Researcher: A phenylalanine stands out among the small and aliphatic side chains along one stretch of this site. The target is a YjcQ family protein from Collinsella: MKRDDMPAVAYRVLRYIDACQKQGVSPDEGQAREAAGVADGYLATVLKALSSDGLVSGISVADYIDGTVGITFREARLTLAGAEYLCENGAMAKARAVAGVGFEAGVSTLVAALARAGGII

Our first template, the design to beat, is this three-helix minibinder: SNEEELEIYYIFVLDDTRVYISLIRLLISKAESGGGSSNAQLQKLESLIGTLEYFVAELEEIIEEVEENPDDEEVLEEANEKVAEIIEKLAAIL

The predicted pose of the binder on its target:
Amino acid sequence: MKRDDMPAVAYRVLRYIDACQKQGVSPDEGQAREAAGVADGYLATVLKALSSDGLVSGISVADYIDGTVGITFREARLTLAGAEYLCENGAMAKARAVAGVGFEAGVSTLVAALARAGGII
Amino acid sequence: SNEEELEIYYIFVLDDTRVYISLIRLLISKAESGGGSSNAQLQKLESLIGTLEYFVAELEEIIEEVEENPDDEEVLEEANEKVAEIIEKLAAIL
């Protein structure tokens, strides 16, 4: 599986939304673009697929006549199916389980503590 | 194969690190928009971004070496050790 194949890009987007939800904050499209690391046209294709398959909600994609795309998050969130996708996606699920232990034991806990202490969440 | 699964694992660690950078940047932006004064906590979040960006750079180098030397067991062994160290450092950040 190549880094910018649709399953890999979908993983990064779903994971960003998941991480935001766990911290109680609404994700924004700007940082979703940064997490995805691909051009807007391809990201729009991935987001349409995720929405059409019922893995996310609160995302609007508009195709403009000049060939550009508009991406808007309106309280974007995973559905239960989206959360299940993150848990059940074969090799990615195995990798996430191992890496998730490291991140949940350290980085995620520190981010939550700092955000709460700072009144951000 | 084990080698392909390990490369997918390294790419996943990289991607999850980037996801947390995105989350932290969102949190900083939210704090700055909200007008709340938490300079110490914001400075710690910015410092954490710096640490995570350093790990991203290391992970990108590791993945490049593995991709350029796919059949070299010595390269893969070194990659395993480096990634394990990064994960230990991530777990110890508290």

Modeller: That phenylalanine is the target's F103. Every structure and binding effect we discuss is computed, not measured.

Researcher: How would E88->K change the interaction with the target?

Modeller: It is predicted to change little. This position in binder helix 3 makes no lasting target contact with either charge. Only improvements carry forward, so the template stays.

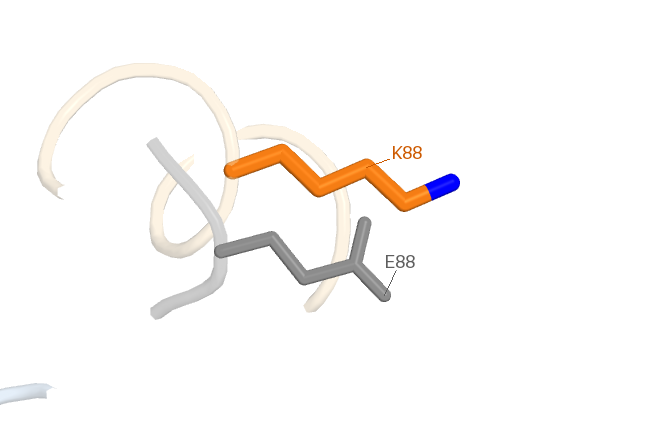
E88->K, with no target residue near enough to draw; close-ups show old side chains gray, new ones orange and target residues blue. Only one of the repeated predictions is pictured each time, with dashes for its possible hydrogen bonds; the discussion ignores those that don't recur across predictions.

Researcher: Is the L23->F version a better binder than the template?

Modeller: No, it is predicted to be poorer. In helix 1, leucine rests against target A19, C20 and Q23. Phenylalanine also reaches V25 and V111, but binder Y20 and S22 lose contacts, suggesting that the rigid ring displaces its neighbours.

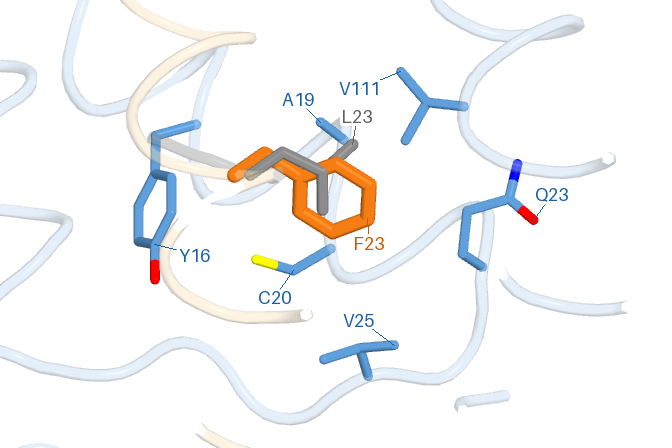
L23->F with target Y16, A19, C20, Q23, V25 and V111.

Researcher: Is the binder improved by D16->S?

Modeller: It appears not; predicted binding holds level. This helix 1 aspartate hydrogen-bonds to target Y11 and forms a salt bridge with R15. Serine gives up both, but hydrogen-bonds to R15 and still touches F103, which may compensate.

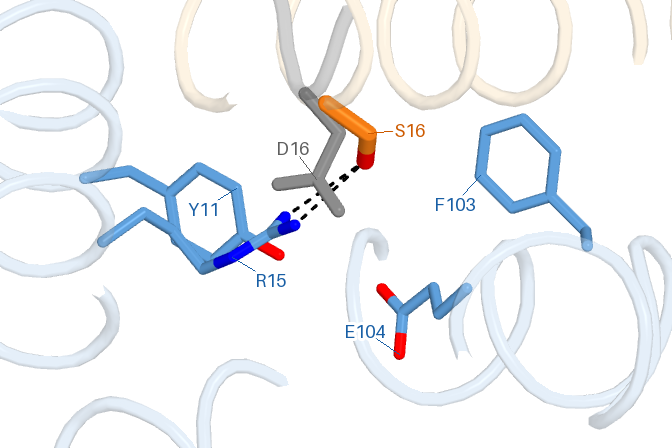
D16->S with target Y11, R15, F103 and E104.

Researcher: How would F12->V change the interaction?

Modeller: It is predicted to strengthen it, and this design becomes the template. The helix 1 phenylalanine lies against target Y11, A95, R96 and A99. Valine keeps A95 and R96 and picks up M92, as does binder I8. The smaller side chain may let the helix settle more comfortably.

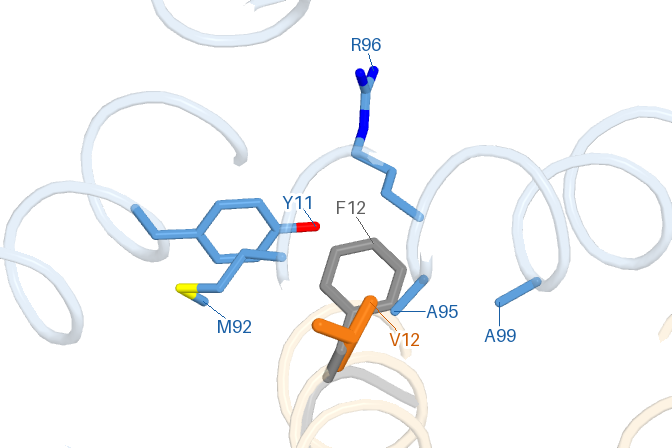
F12->V with target Y11, M92, A95, R96 and A99.

Researcher: Does the L90->F version bind better than the template?

Modeller: No, they are predicted to be on par. Either side chain in helix 3 meets target F103 and V107, so leucine seems to cover this hydrophobic patch adequately.

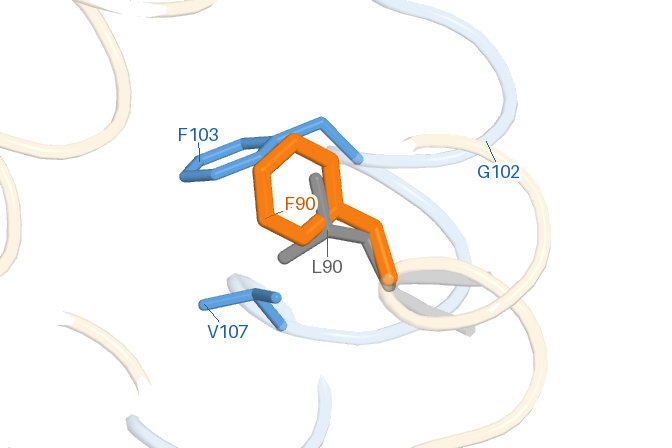
L90->F with target G102, F103 and V107.

Researcher: Is the binder improved by L45->P + L90->F?

Modeller: It appears not; predicted binding is far worse, and the binder sits differently. Position 45 in helix 2 loses target L114, while position 90 moves from target F103 and V107 to T109 and L110. Since L90->F alone is neutral, proline is the likely cause: it lacks the backbone hydrogen that a helix needs for bonding.

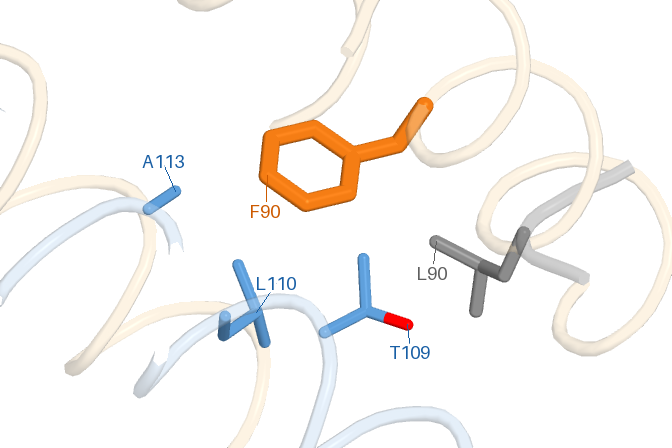
L90->F with target T109, L110 and A113, the old binder overlaid on the new pose.

Researcher: What would D16->E + L94->N do to the interaction?

Modeller: They are predicted to strengthen it, and both enter the template. Glutamate keeps the links to target Y11, R15 and F103 and adds R96, plausibly through its extra methylene. At the binder's tail, leucine rests on target L110, whereas asparagine only grazes it. This design alone cannot divide the credit.

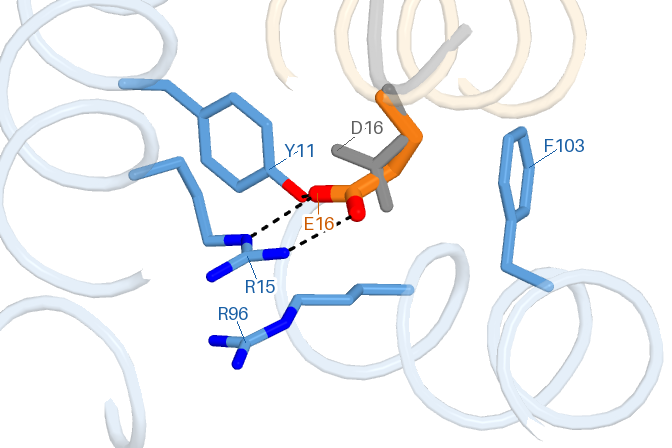
D16->E with target Y11, R15, R96 and F103.

Researcher: Is the E16->Y version a better binder?

Modeller: No, it is predicted to be far poorer. Tyrosine touches target R15, R96, G100 and F103, but the Y11 hydrogen bond and R15 salt bridge disappear. Serine is tolerated here in the starting design, so lost charge is probably only part of it; a bulky ring may fit this polar spot badly.

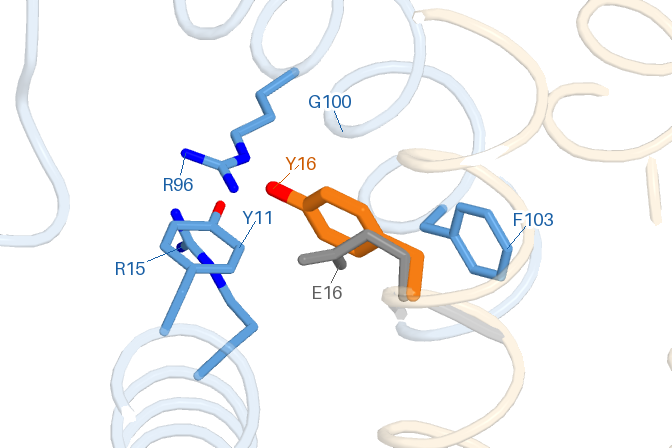
E16->Y with target Y11, R15, R96, G100 and F103.

Researcher: Does L45->I improve the binder?

Modeller: It appears not; modelled binding worsens. Both isomers contact target L114, but binder A31 loses target I120, and binder Q41 loses A117 and G118. Branching nearer the backbone may shift the surrounding packing.

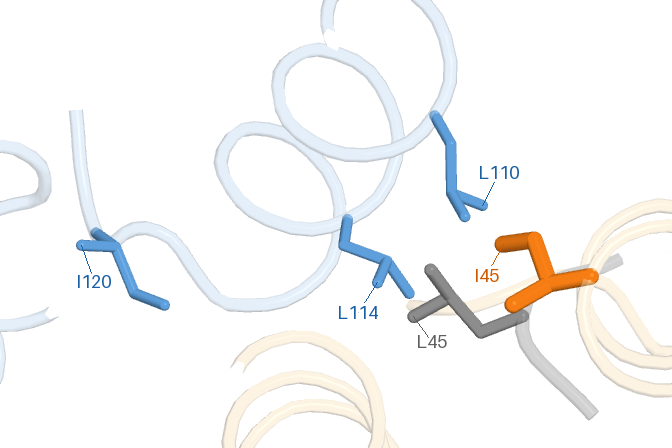
L45->I with target L110, L114 and I120.

Researcher: How would N94->L affect the interaction?

Modeller: No real change is predicted, so asparagine stays. It brushes target L110, and leucine only skims G106 and L110. This reversal points to D16->E as the source of the earlier pair's gain.

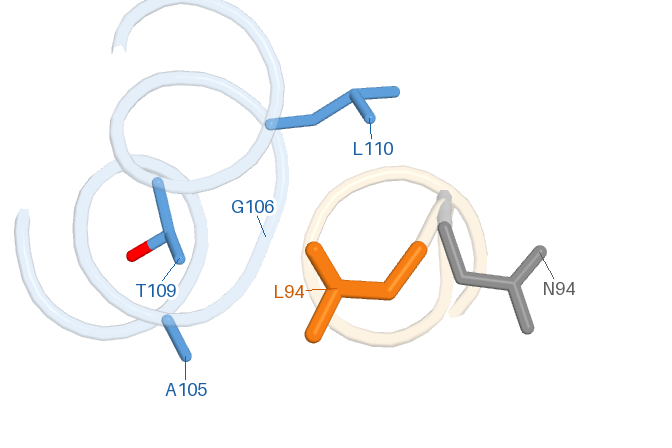
N94->L with target A105, G106, T109 and L110.

Researcher: Is the S37->K version better than the template?

Modeller: No, their computed binding is comparable. The loop serine hydrogen-bonds to the backbone of target G118, while lysine finds no stable partner. That bond seems dispensable.

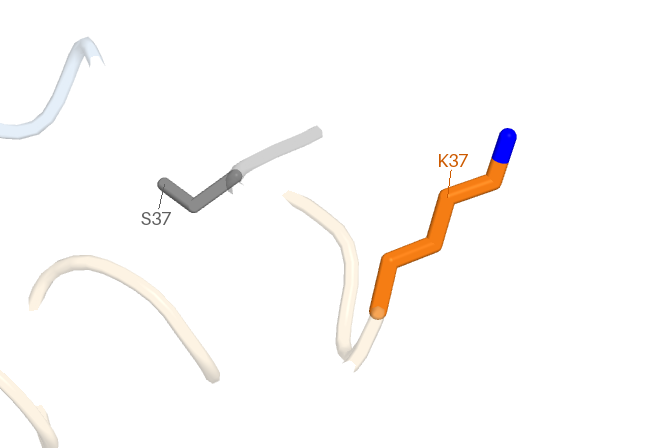
S37->K, the old binder overlaid on the new pose, with no target residue near enough to draw.

Researcher: Is the binder improved by S22->T?

Modeller: Apparently not; the prediction is about the same. In helix 1, serine touches target Y16 and Q31 and hydrogen-bonds to the backbone of Q31 and A35. Threonine lacks those bonds and leans on Y16, E34 and A35, perhaps an even trade.

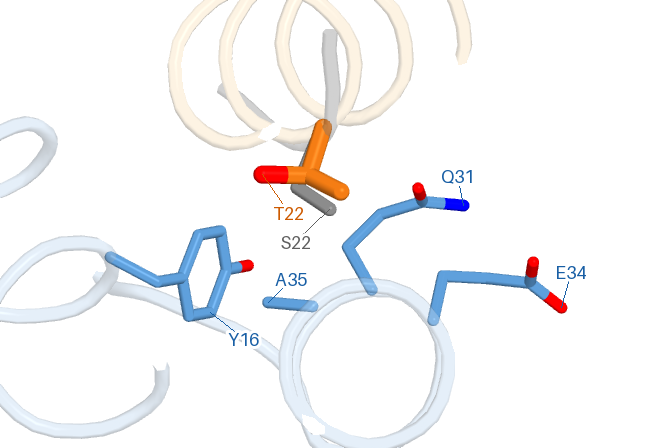
S22->T with target Y16, Q31, E34 and A35.

Researcher: How would Q41->K change the interaction?

Modeller: It is expected to make little difference. The helix 2 glutamine meets target L114, A117 and G118. Lysine retains the first two, its aliphatic stem probably doing similar work.

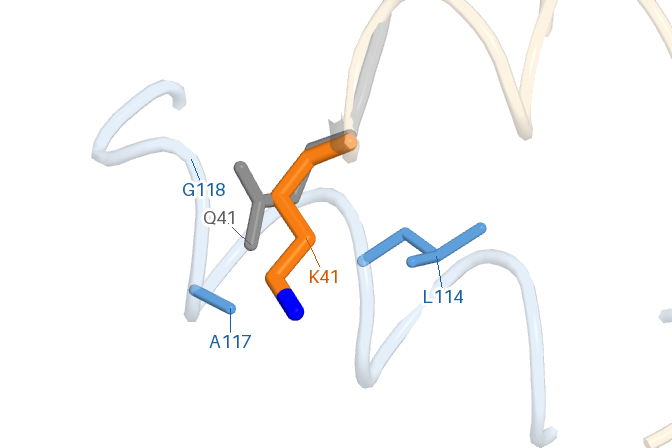
Q41->K with target L114, A117 and G118.

Researcher: Is the D15->L + A91->Q version a better binder?

Modeller: No, it is predicted to be poorer. In helix 1, leucine keeps target Y11 and R12 and adds R15, but forfeits the R12 salt bridge. In helix 3, position 91 touches target G102 either way. A greasy side chain among arginines may be costly, but neither edit is tested alone.

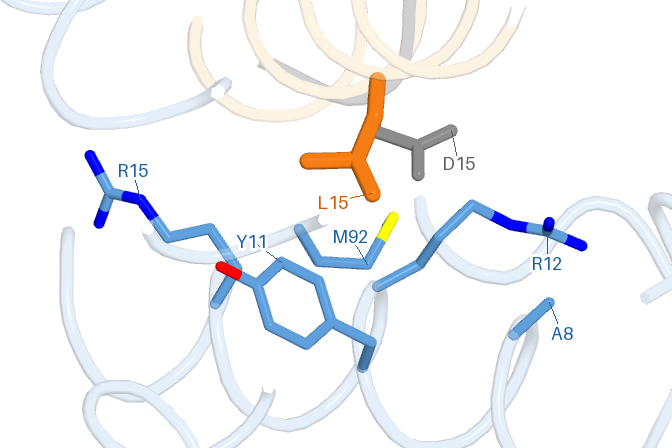
D15->L with target A8, Y11, R12, R15 and M92.

Researcher: Does Y9->F improve the binder?

Modeller: It appears not; modelled binding is much the same. Both rings in helix 1 cover target A95, V98 and A99, so the hydroxyl seems unimportant on this nonpolar surface.

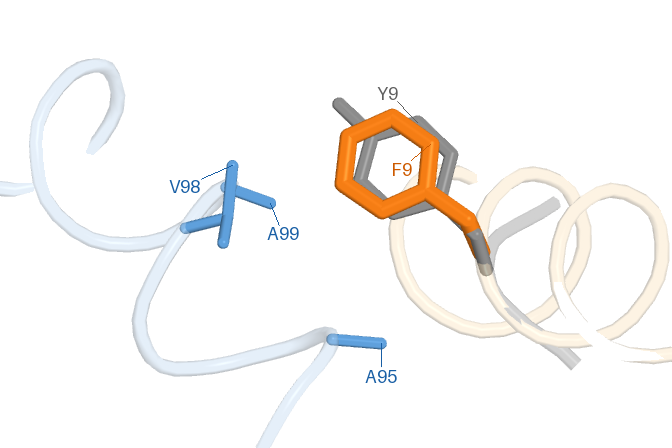
Y9->F with target A95, V98 and A99.

Researcher: What would L23->M do to the interaction?

Modeller: Little, according to the prediction. Methionine keeps target C20 and Q23 and exchanges A19 for V111. Its flexible chain may adapt where phenylalanine cannot.

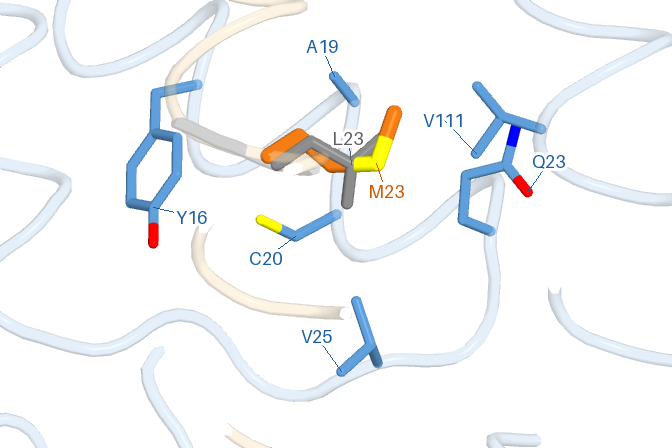
L23->M with target Y16, A19, C20, Q23, V25 and V111.

Researcher: Is the D15->S version a better binder than the template?

Modeller: Yes, it is predicted to be better, and it becomes the template. Serine stays against target Y11 and R12, replacing the R12 salt bridge with a hydrogen bond. In binder helix 2, E60 and E67 now hydrogen-bond with target R3, and E67 touches K2. A small polar residue may satisfy R12 while letting the target's N-terminus approach.

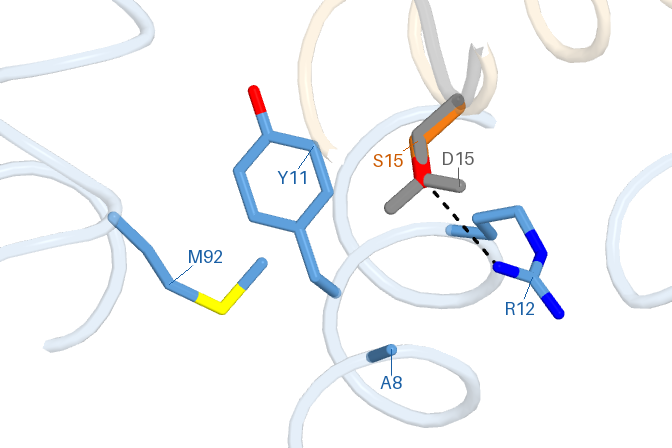
D15->S with target A8, Y11, R12 and M92.

Researcher: Is the binder improved by S22->A?

Modeller: It appears not; predicted binding stays level. Alanine loses serine's hydrogen bonds but sits against target Y16, Q31, E34 and A35. As with threonine, those bonds look replaceable.

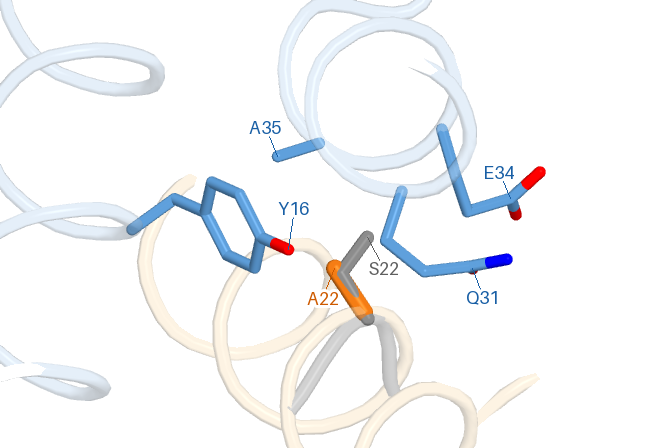
S22->A with target Y16, Q31, E34 and A35.

Researcher: Which design is best overall?

Modeller: The one carrying F12->V + D15->S + D16->E + L94->N. It is predicted to bind far better than the start, with a confidently modelled interface. Its sequence is: SNEEELEIYYIVVLSETRVYISLIRLLISKAESGGGSSNAQLQKLESLIGTLEYFVAELEEIIEEVEENPDDEEVLEEANEKVAEIIEKLAAIN

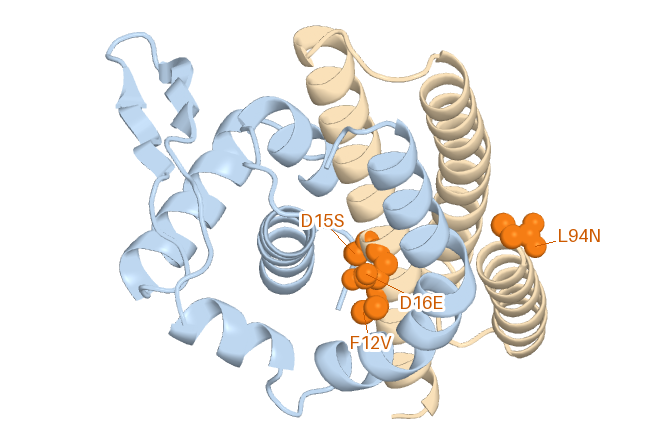
The final complex, target pale blue and binder pale orange, with side chains that differ from the start as orange spheres.

Researcher: What does this target want from a binder?

Modeller: The predictions favor an interface carried mainly by binder helix 1. They prefer compact valine at 12, against target M92, A95 and R96; small, polar serine at 15, beside target R12; and glutamate at 16, reaching target Y11 and R15. Hydrophobic contacts complete it, with binder Y20 and L90 on target F103 and V107, leucine or methionine at binder 23, and leucine at binder 45 on target L114.

Binder positions 9, 22, 37, 41, 88, 90 and 94 accept the substitutions tried without predicted gain. The predictions argue against aromatic rings at 16 and 23, isoleucine and probably proline at 45, and the pair D15->L + A91->Q. Along helix 1, they favor matching size and polarity to the site over adding bulk.